# Tuning a helical minibinder for MMP0557

How does a small protein grip a surface where greasy side chains sit among charges of both signs? That is the problem at this site on MMP0557, a UPF0146 protein from Methanococcales. Covering the nonpolar patches pushes water away, but any charge covered along with them needs a new partner.

The target sequence: MDTVFKYIDENYQNLKNNGLKIAELGIGFYFNNAKKLKDSGFDVIVIDINKNAVLDAKDNGLNAFYDDLFEPNFEIYKNVGLIYSFRPPRDLQPFILKIAKKLNCDLIIKALSGEEPIEELKLVNYQGKPIYVWKRD

The starting binder, 82 residues long: QFEELIQKFFDLFEKMLEKALKAIKGGGDKEEVKKEFAKNSYLLYKKLYYLARDEEERDKLREAYSEYAKEARKKLKEVKAQ

Computed backbone of the complex, before any changes:
Amino acid sequence: MDTVFKYIDENYQNLKNNGLKIAELGIGFYFNNAKKLKDSGFDVIVIDINKNAVLDAKDNGLNAFYDDLFEPNFEIYKNVGLIYSFRPPRDLQPFILKIAKKLNCDLIIKALSGEEPIEELKLVNYQGKPIYVWKRD
Amino acid sequence: QFEELIQKFFDLFEKMLEKALKAIKGGGDKEEVKKEFAKNSYLLYKKLYYLARDEEERDKLREAYSEYAKEARKKLKEVKAQ
């Protein structure tokens, strides 16, 4: 079972009760986490700057939007209560964190194996696997 | 071939890095130059990410980008206005 999905499913059920969405930033072509979250009853949106990635995500039944994470359009993130990203490039992570701070929501990053994420994130060992979390105030 | 794409990625990445380093040496705003470099290299990466044929090629691209970006961060941290 995928660590990101399982951690969110265990710890963020209150998003459902509060009518809040989950956003995956930089979906690319790996839809597994978003599909599992949607199938578990979360309201999920997915974001990429590549228009073909957005089209492919839509073809896979996901609520997908184009956005440039270096200059985000915050209208897309209305009612988002959690953001996560799966193997985002290290240099994108400060900008993902800025989005989390602006939204005042938690951030979860599954880092690329062997790459240290930005220092502001805290390591969580979830069932023997590392994920990195920034908690809102 | 994909290896040729990786080499072209590196060549363009290095040109962008050289431009960024030159801008900082010339007195440019270091944070804005680093942001512009990060965005432009990411846009190039995403174009190649879409062109990759399978996950093996995407993994190679991710690893290459990670390594190139690591060296670039080191150089950008150390560079000073002249």

The binder's second helix runs past target Phe29, Ile49, Asp68 and Phe70, while its third faces target Arg87, Asp91, Leu112 and Glu115. Residues belong to the binder unless marked as the target's.

Nothing here is measured in a lab: both structures and outcomes are computed predictions. Each trial mutates the working design, the best one so far, and is compared with it.

## Ala38Asn + Arg58Lys

Does Ala38Asn + Arg58Lys make a better or a worse binder? A much worse one, the prediction says. In helix 2, Asn38 keeps alanine's contact with target Phe70 and reaches target Asp91. In helix 3, Lys58 loses arginine's contact with target Phe29. A polar amide may suit the Phe70 ring poorly, but either mutation could be responsible.

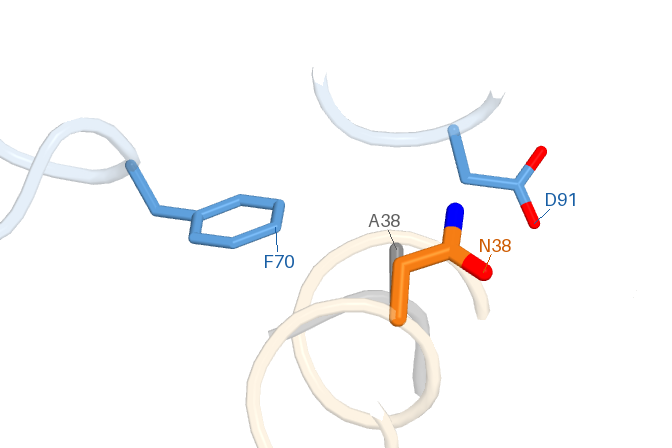
Ala38Asn beside target Phe70 and Asp91, with the old side chain gray, the new one orange and target residues blue. Each close-up shows one of several predicted models, with close polar atoms joined by dashes; the text counts only contacts that most of the models share.

## Tyr50Leu + Arg62Ala

Can we make Tyr50Leu + Arg62Ala without losing binding? No, predicted binding drops sharply. Leu50 in helix 2 still meets target Phe29 but loses target Asn52, while Ala62 in helix 3 only grazes target Leu112, where arginine rested. Neighboring Tyr49 also leaves target Phe29. The shorter side chains may simply cover too little.

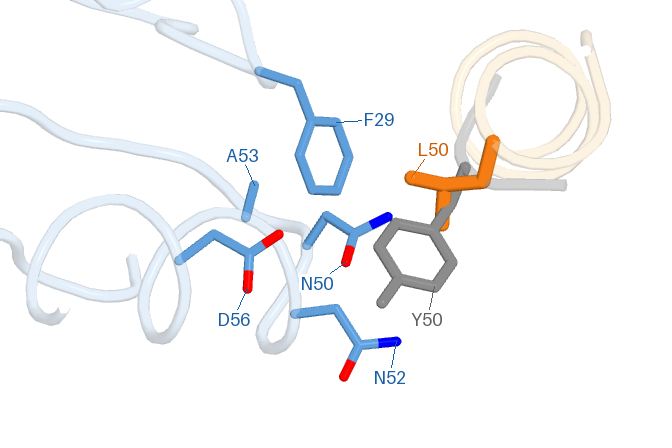
Tyr50Leu near target Phe29, Asn50 and Asn52.

## Tyr42Leu

Would Tyr42Leu be a step backward? No, it is modelled as standing still. Tyr42, in helix 2, nestles among target Ile49, Phe70, Pro89 and Leu92. With leucine the binder shifts, and this position meets target Phe70, Asp91 and Phe95. Lys46 takes over Lys39's salt bridge to target Asp68, so new contacts may offset lost ones. Tyrosine stays.

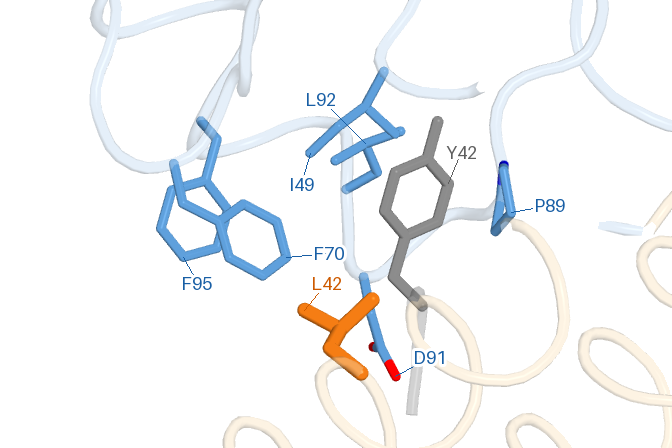
Tyr42Leu among target Ile49, Phe70, Pro89 and Phe95.

## Arg58Gly + Arg73Asn

Where does Arg58Gly + Arg73Asn stand against the working design? Far behind in predicted binding. The pair removes two helix 3 arginines: Arg58, which touches target Phe29, and Arg73, which forms a salt bridge with target Asp91. Glycine may also loosen the helix. The mutant cannot be placed reliably, so its contacts are unknown.

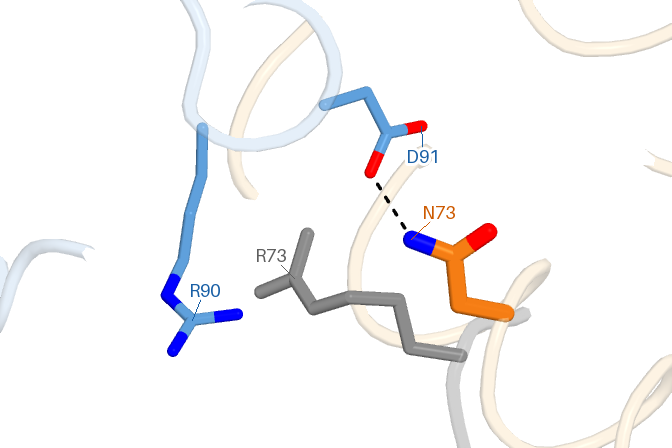
Arg73Asn with target Arg90 and Asp91.

## Arg62Leu

What does Arg62Leu do to binding? Computed binding is about unchanged. Leucine keeps the contact with target Leu112 and lies against target Arg87 without bringing a like charge. Tyr49 gains a hydrogen bond to the backbone of target Phe29. Hydrocarbon bulk seems sufficient at position 62, but the mutation is not kept.

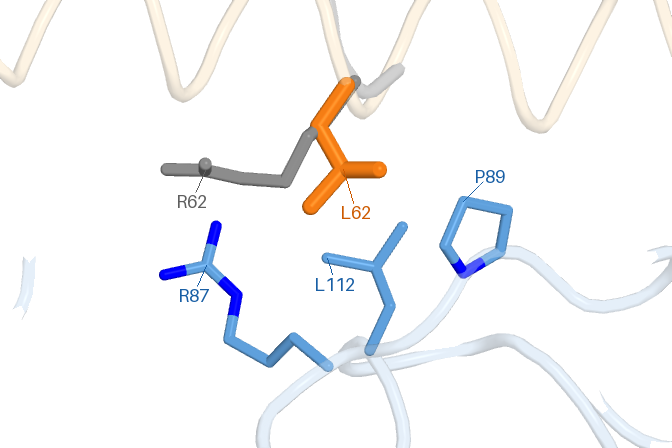
Arg62Leu beside target Arg87, Pro89 and Leu112.

## Ala38Gly + Tyr50Ala

What should we expect from Ala38Gly + Tyr50Ala? Much weaker predicted binding, with no trustworthy placement on the target. The pair strips away the methyl group against target Phe70 and the ring against target Phe29 and Asn52. Lost nonpolar surface and a floppier helix are both plausible causes.

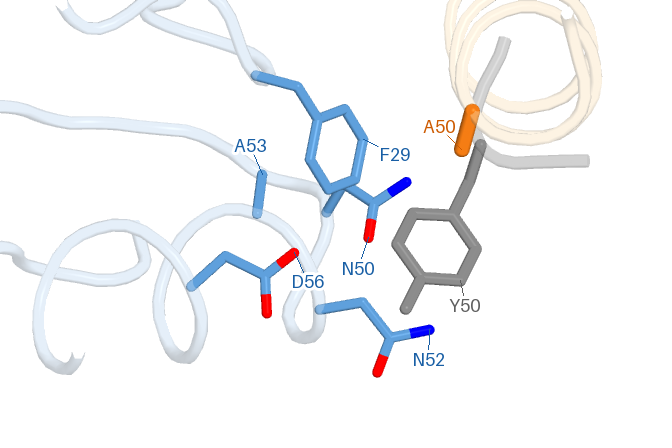
Tyr50Ala with target Phe29, Asn50 and Asn52.

## Ser66Arg

Is the binder better or worse with Ser66Arg? Worse, by prediction. In helix 3, serine hydrogen-bonds to target Glu115. Arginine could in principle pair with that acid, yet it only brushes target Leu112, Gly114 and Glu115. Lys46 gains a backbone hydrogen bond with target Asn50, but Asp59 loses its salt bridge to target Arg87. Arginine may be too long here.

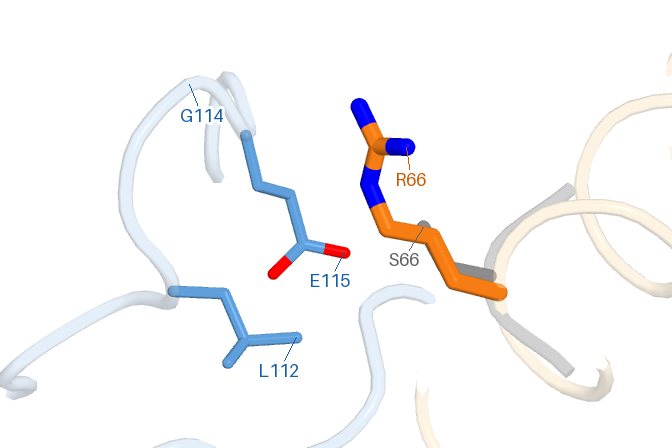
Ser66Arg near target Leu112, Gly114 and Glu115.

## Lys39Val

Is Lys39Val safe to make? No, binding is expected to fall steeply. Lys39 reaches from helix 2 across target Phe70 to form a salt bridge with target Asp68. Short, uncharged valine loses the bridge and scarcely reaches the ring. The binder shifts, and although Lys46 picks up target Asp68, Lys35, Ala38 and Leu43 lose nonpolar contacts. Reach and charge probably both matter.

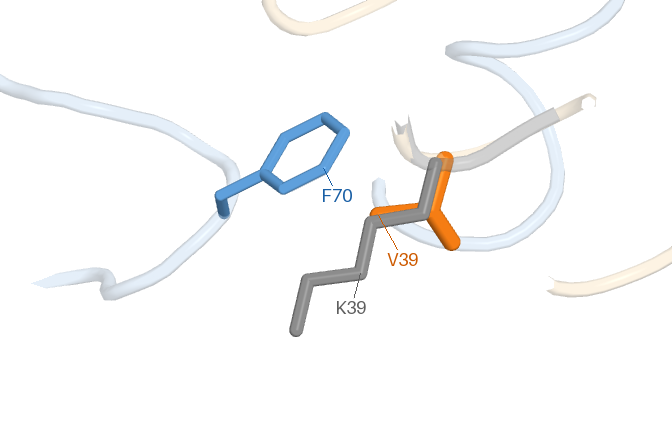
Lys39Val beside target Phe70, with the old binder laid onto the new pose.

## Tyr50Ala + Arg73Tyr

Would Tyr50Ala + Arg73Tyr set the binder back? Yes, modelled binding worsens greatly. Alanine lacks the ring that meets target Phe29, and tyrosine lacks the charge that pairs with target Asp91. No dependable complex emerges, and the two effects cannot be separated.

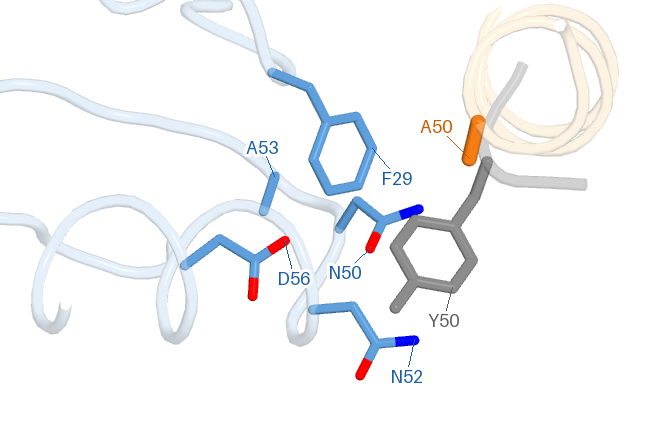
Tyr50Ala near target Phe29, Asn52 and Ala53.

## Lys35Trp + Arg58Trp

Where does Lys35Trp + Arg58Trp land relative to the working design? It is predicted to fall far behind. Trp58 spreads beyond arginine's contact to cover target Gly28, Phe29 and Tyr30, but Trp35 in helix 2 loses lysine's hold on target Phe95. The binder moves, pulling Lys39 off target Asp68 and Phe70, which may outweigh the added aromatic contact.

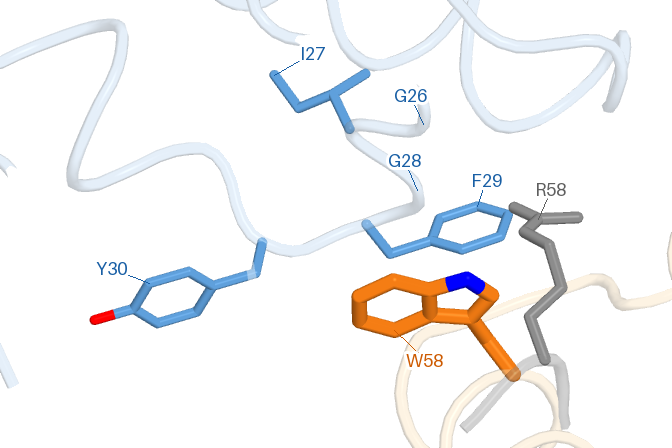
Arg58Trp by target Gly28, Phe29 and Tyr30, with the old binder laid onto the new pose.

## Lys39Arg

How does Lys39Arg affect binding? Predicted binding improves. Like lysine, arginine touches target Phe70 and forms a salt bridge with target Asp68, so the contacts alone do not explain the gain. Its flat guanidinium group may fit the acid and the ring better. Arg39 joins the working design.

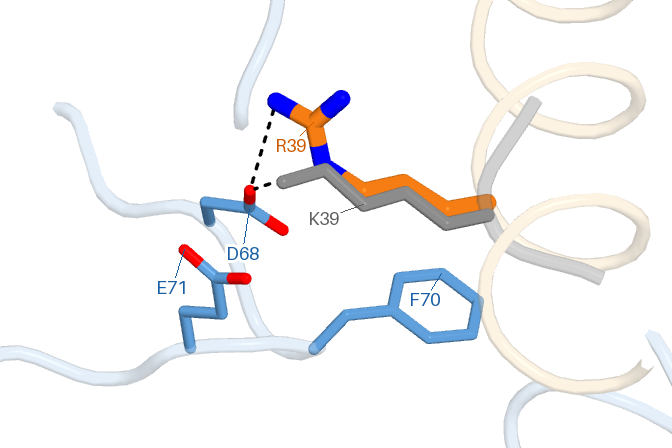
Lys39Arg with target Asp68, Phe70 and Glu71.

## Tyr65His

What is the expected result of Tyr65His? Probably little change. Histidine sits against target Pro89 as tyrosine does, suggesting that a smaller ring can serve at this helix 3 position. Tyr49 also gains contact with target Gly28. The working design keeps Tyr65.

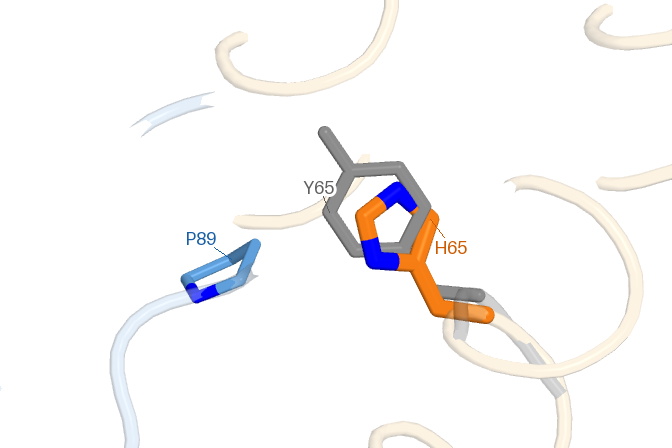
Tyr65His beside target Pro89.

## Lys35Glu + Tyr45Asn

Does Lys35Glu + Tyr45Asn help or hurt? It hurts predicted binding badly. Glu35 still touches target Phe95 but loses lysine's contact with target Phe70, including a hydrogen bond to its backbone. Asn45, also in helix 2, gives up a faint contact with target Pro89. Glutamate cannot donate that hydrogen bond, a possible cause that this pair does not isolate.

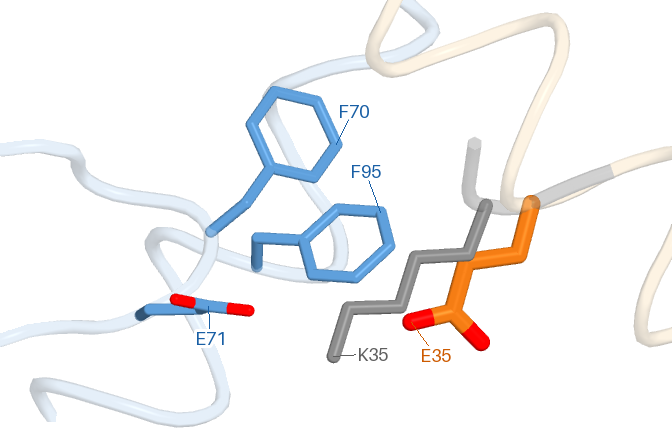
Lys35Glu near target Phe70, Glu71 and Phe95.

## Tyr50Phe + Asp59Ser

Can the binder afford Tyr50Phe + Asp59Ser? Yes, binding is expected to hold steady. Phenylalanine keeps a ring against target Phe29, so the hydroxyl looks dispensable. Ser59 in helix 3 loses what is only a marginal contact with target Arg87 in this working design. Neither mutation is kept.

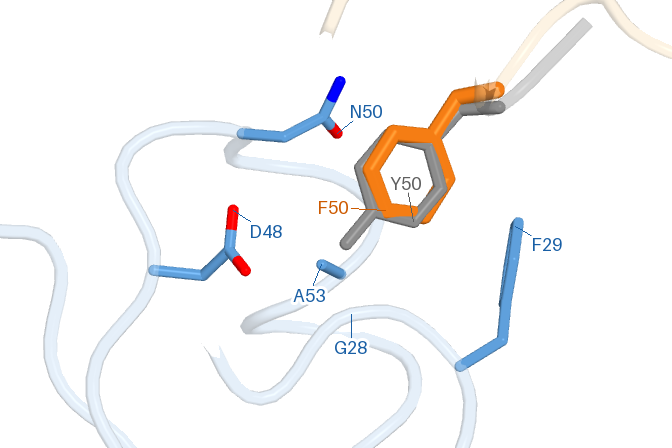
Tyr50Phe near target Gly28, Phe29 and Asn50.

## Tyr49Met + Glu63Gln

Would Tyr49Met + Glu63Gln be a step backward? No, a predicted step forward. In helix 3, Glu63 has no stable partner, whereas Gln63 rests on target Leu112 and hydrogen-bonds to the backbone of target Ser113. In helix 2, Met49 touches target Phe29 more lightly than tyrosine, and Arg58 leaves that ring. Tyr42 gains contact with target Ile49, and Lys46 a backbone hydrogen bond with target Asn50.

Glutamine's ability to donate hydrogen bonds is an appealing explanation, but neither mutation is tested alone. Both enter the working design.

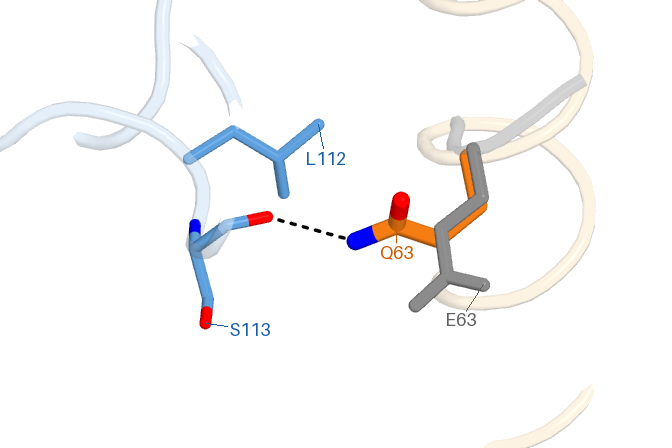
Glu63Gln beside target Leu112 and Ser113.

## Arg53Gly

Where does Arg53Gly stand against the working design? Level with it in computed binding. Neither residue at this loop position makes lasting contact with the target, which probably explains the tolerance. Arg53 stays.

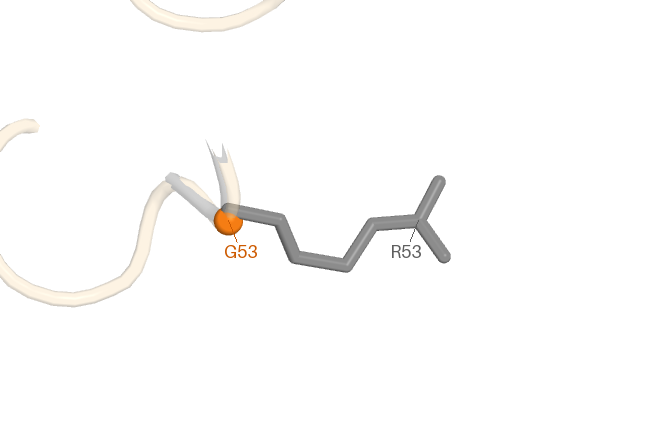
Arg53Gly, with no target residue close enough to draw.

## Ser66Ala

What does Ser66Ala do to binding? Very little, as modelled. Alanine gives up the hydrogen bond to target Glu115 and only skims that residue and target Leu112. Given the earlier loss with arginine, small size seems to matter more than this bond. Serine remains.

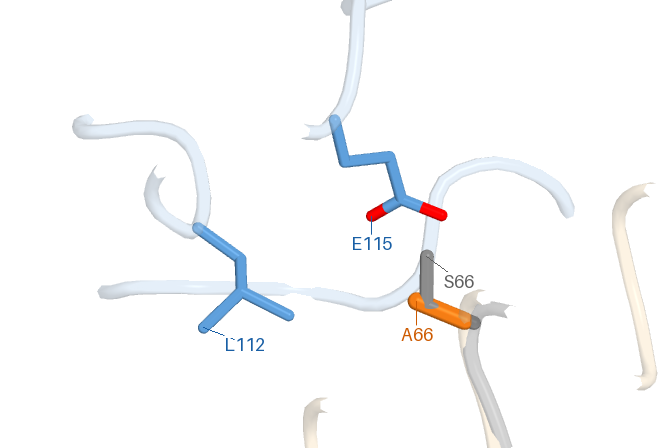
Ser66Ala near target Leu112 and Glu115.

## Ser41Val + Arg53Gly

What is the forecast for Ser41Val + Arg53Gly? Binding is expected to stay about the same. Position 41 in helix 2 and position 53 in the loop have no steady target partner before or after. The pair is not carried forward.

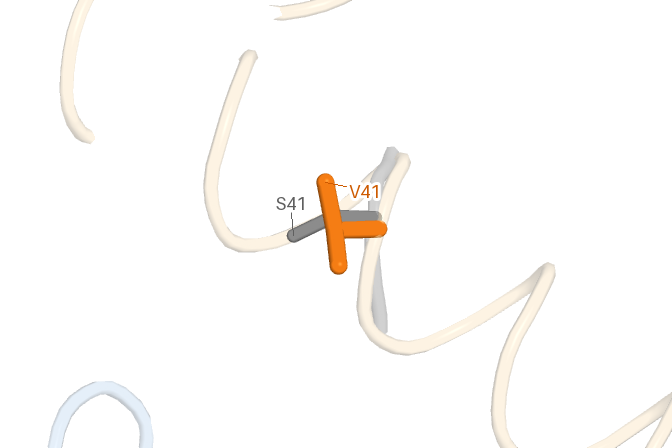
Ser41Val, with no target residue near enough to show.

## Arg73Trp

Does Arg73Trp give a better or a worse binder? A far worse one in the prediction. Tryptophan removes a like charge near target Arg90 and still touches target Asp91, but it cannot form arginine's salt bridge. Gln63 also loses its hydrogen bond to target Ser113. The charge pair appears to be worth the nearby repulsion.

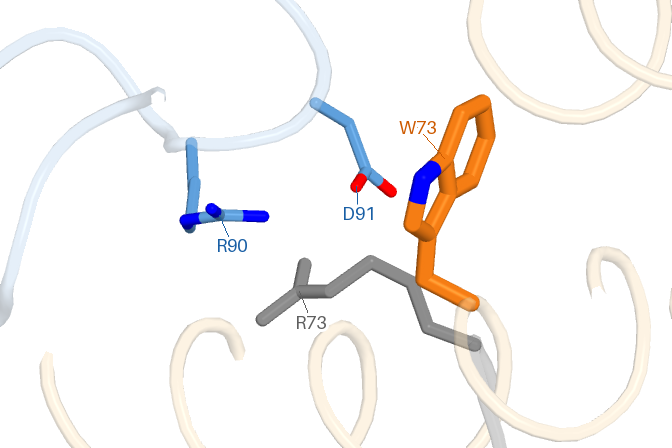
Arg73Trp beside target Arg90 and Asp91.

## Lys39Arg + Tyr49Met + Glu63Gln

The best design overall carries these three mutations. It is predicted to bind far better than the starting binder, and its interface is modelled with confidence.

Its sequence: QFEELIQKFFDLFEKMLEKALKAIKGGGDKEEVKKEFARNSYLLYKKLMYLARDEEERDKLRQAYSEYAKEARKKLKEVKAQ

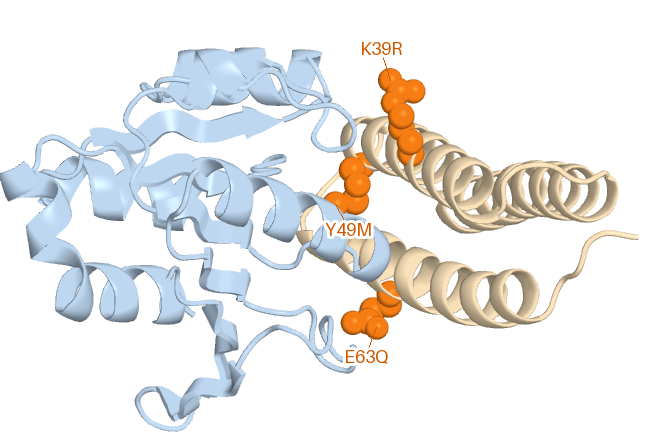
The final complex, with the target pale blue, the binder pale orange and side chains that differ from the start as orange spheres.

## What this target wants

The predictions favor a long, positive side chain on each contacting helix: Arg39 for target Asp68 and Arg73 for target Asp91. Along helix 2, Lys35, Ala38, Tyr42 and Leu43 cover the patch formed by target Ile49, Phe70 and Phe95, with leucine tolerated at 42. Lys46 pairs with target Asp48, and either tyrosine or phenylalanine at 50 suits target Phe29.

Along helix 3, they favor arginine or leucine at 62, a ring at 65 and a small residue at 66, plus Gln63 when accompanied by Met49. They argue against removing the charge at 39 or 73 and against arginine at 66. Replacing Lys35, Ala38 or Arg58, or removing the ring at 50, also looks risky, though that evidence comes only from paired mutations.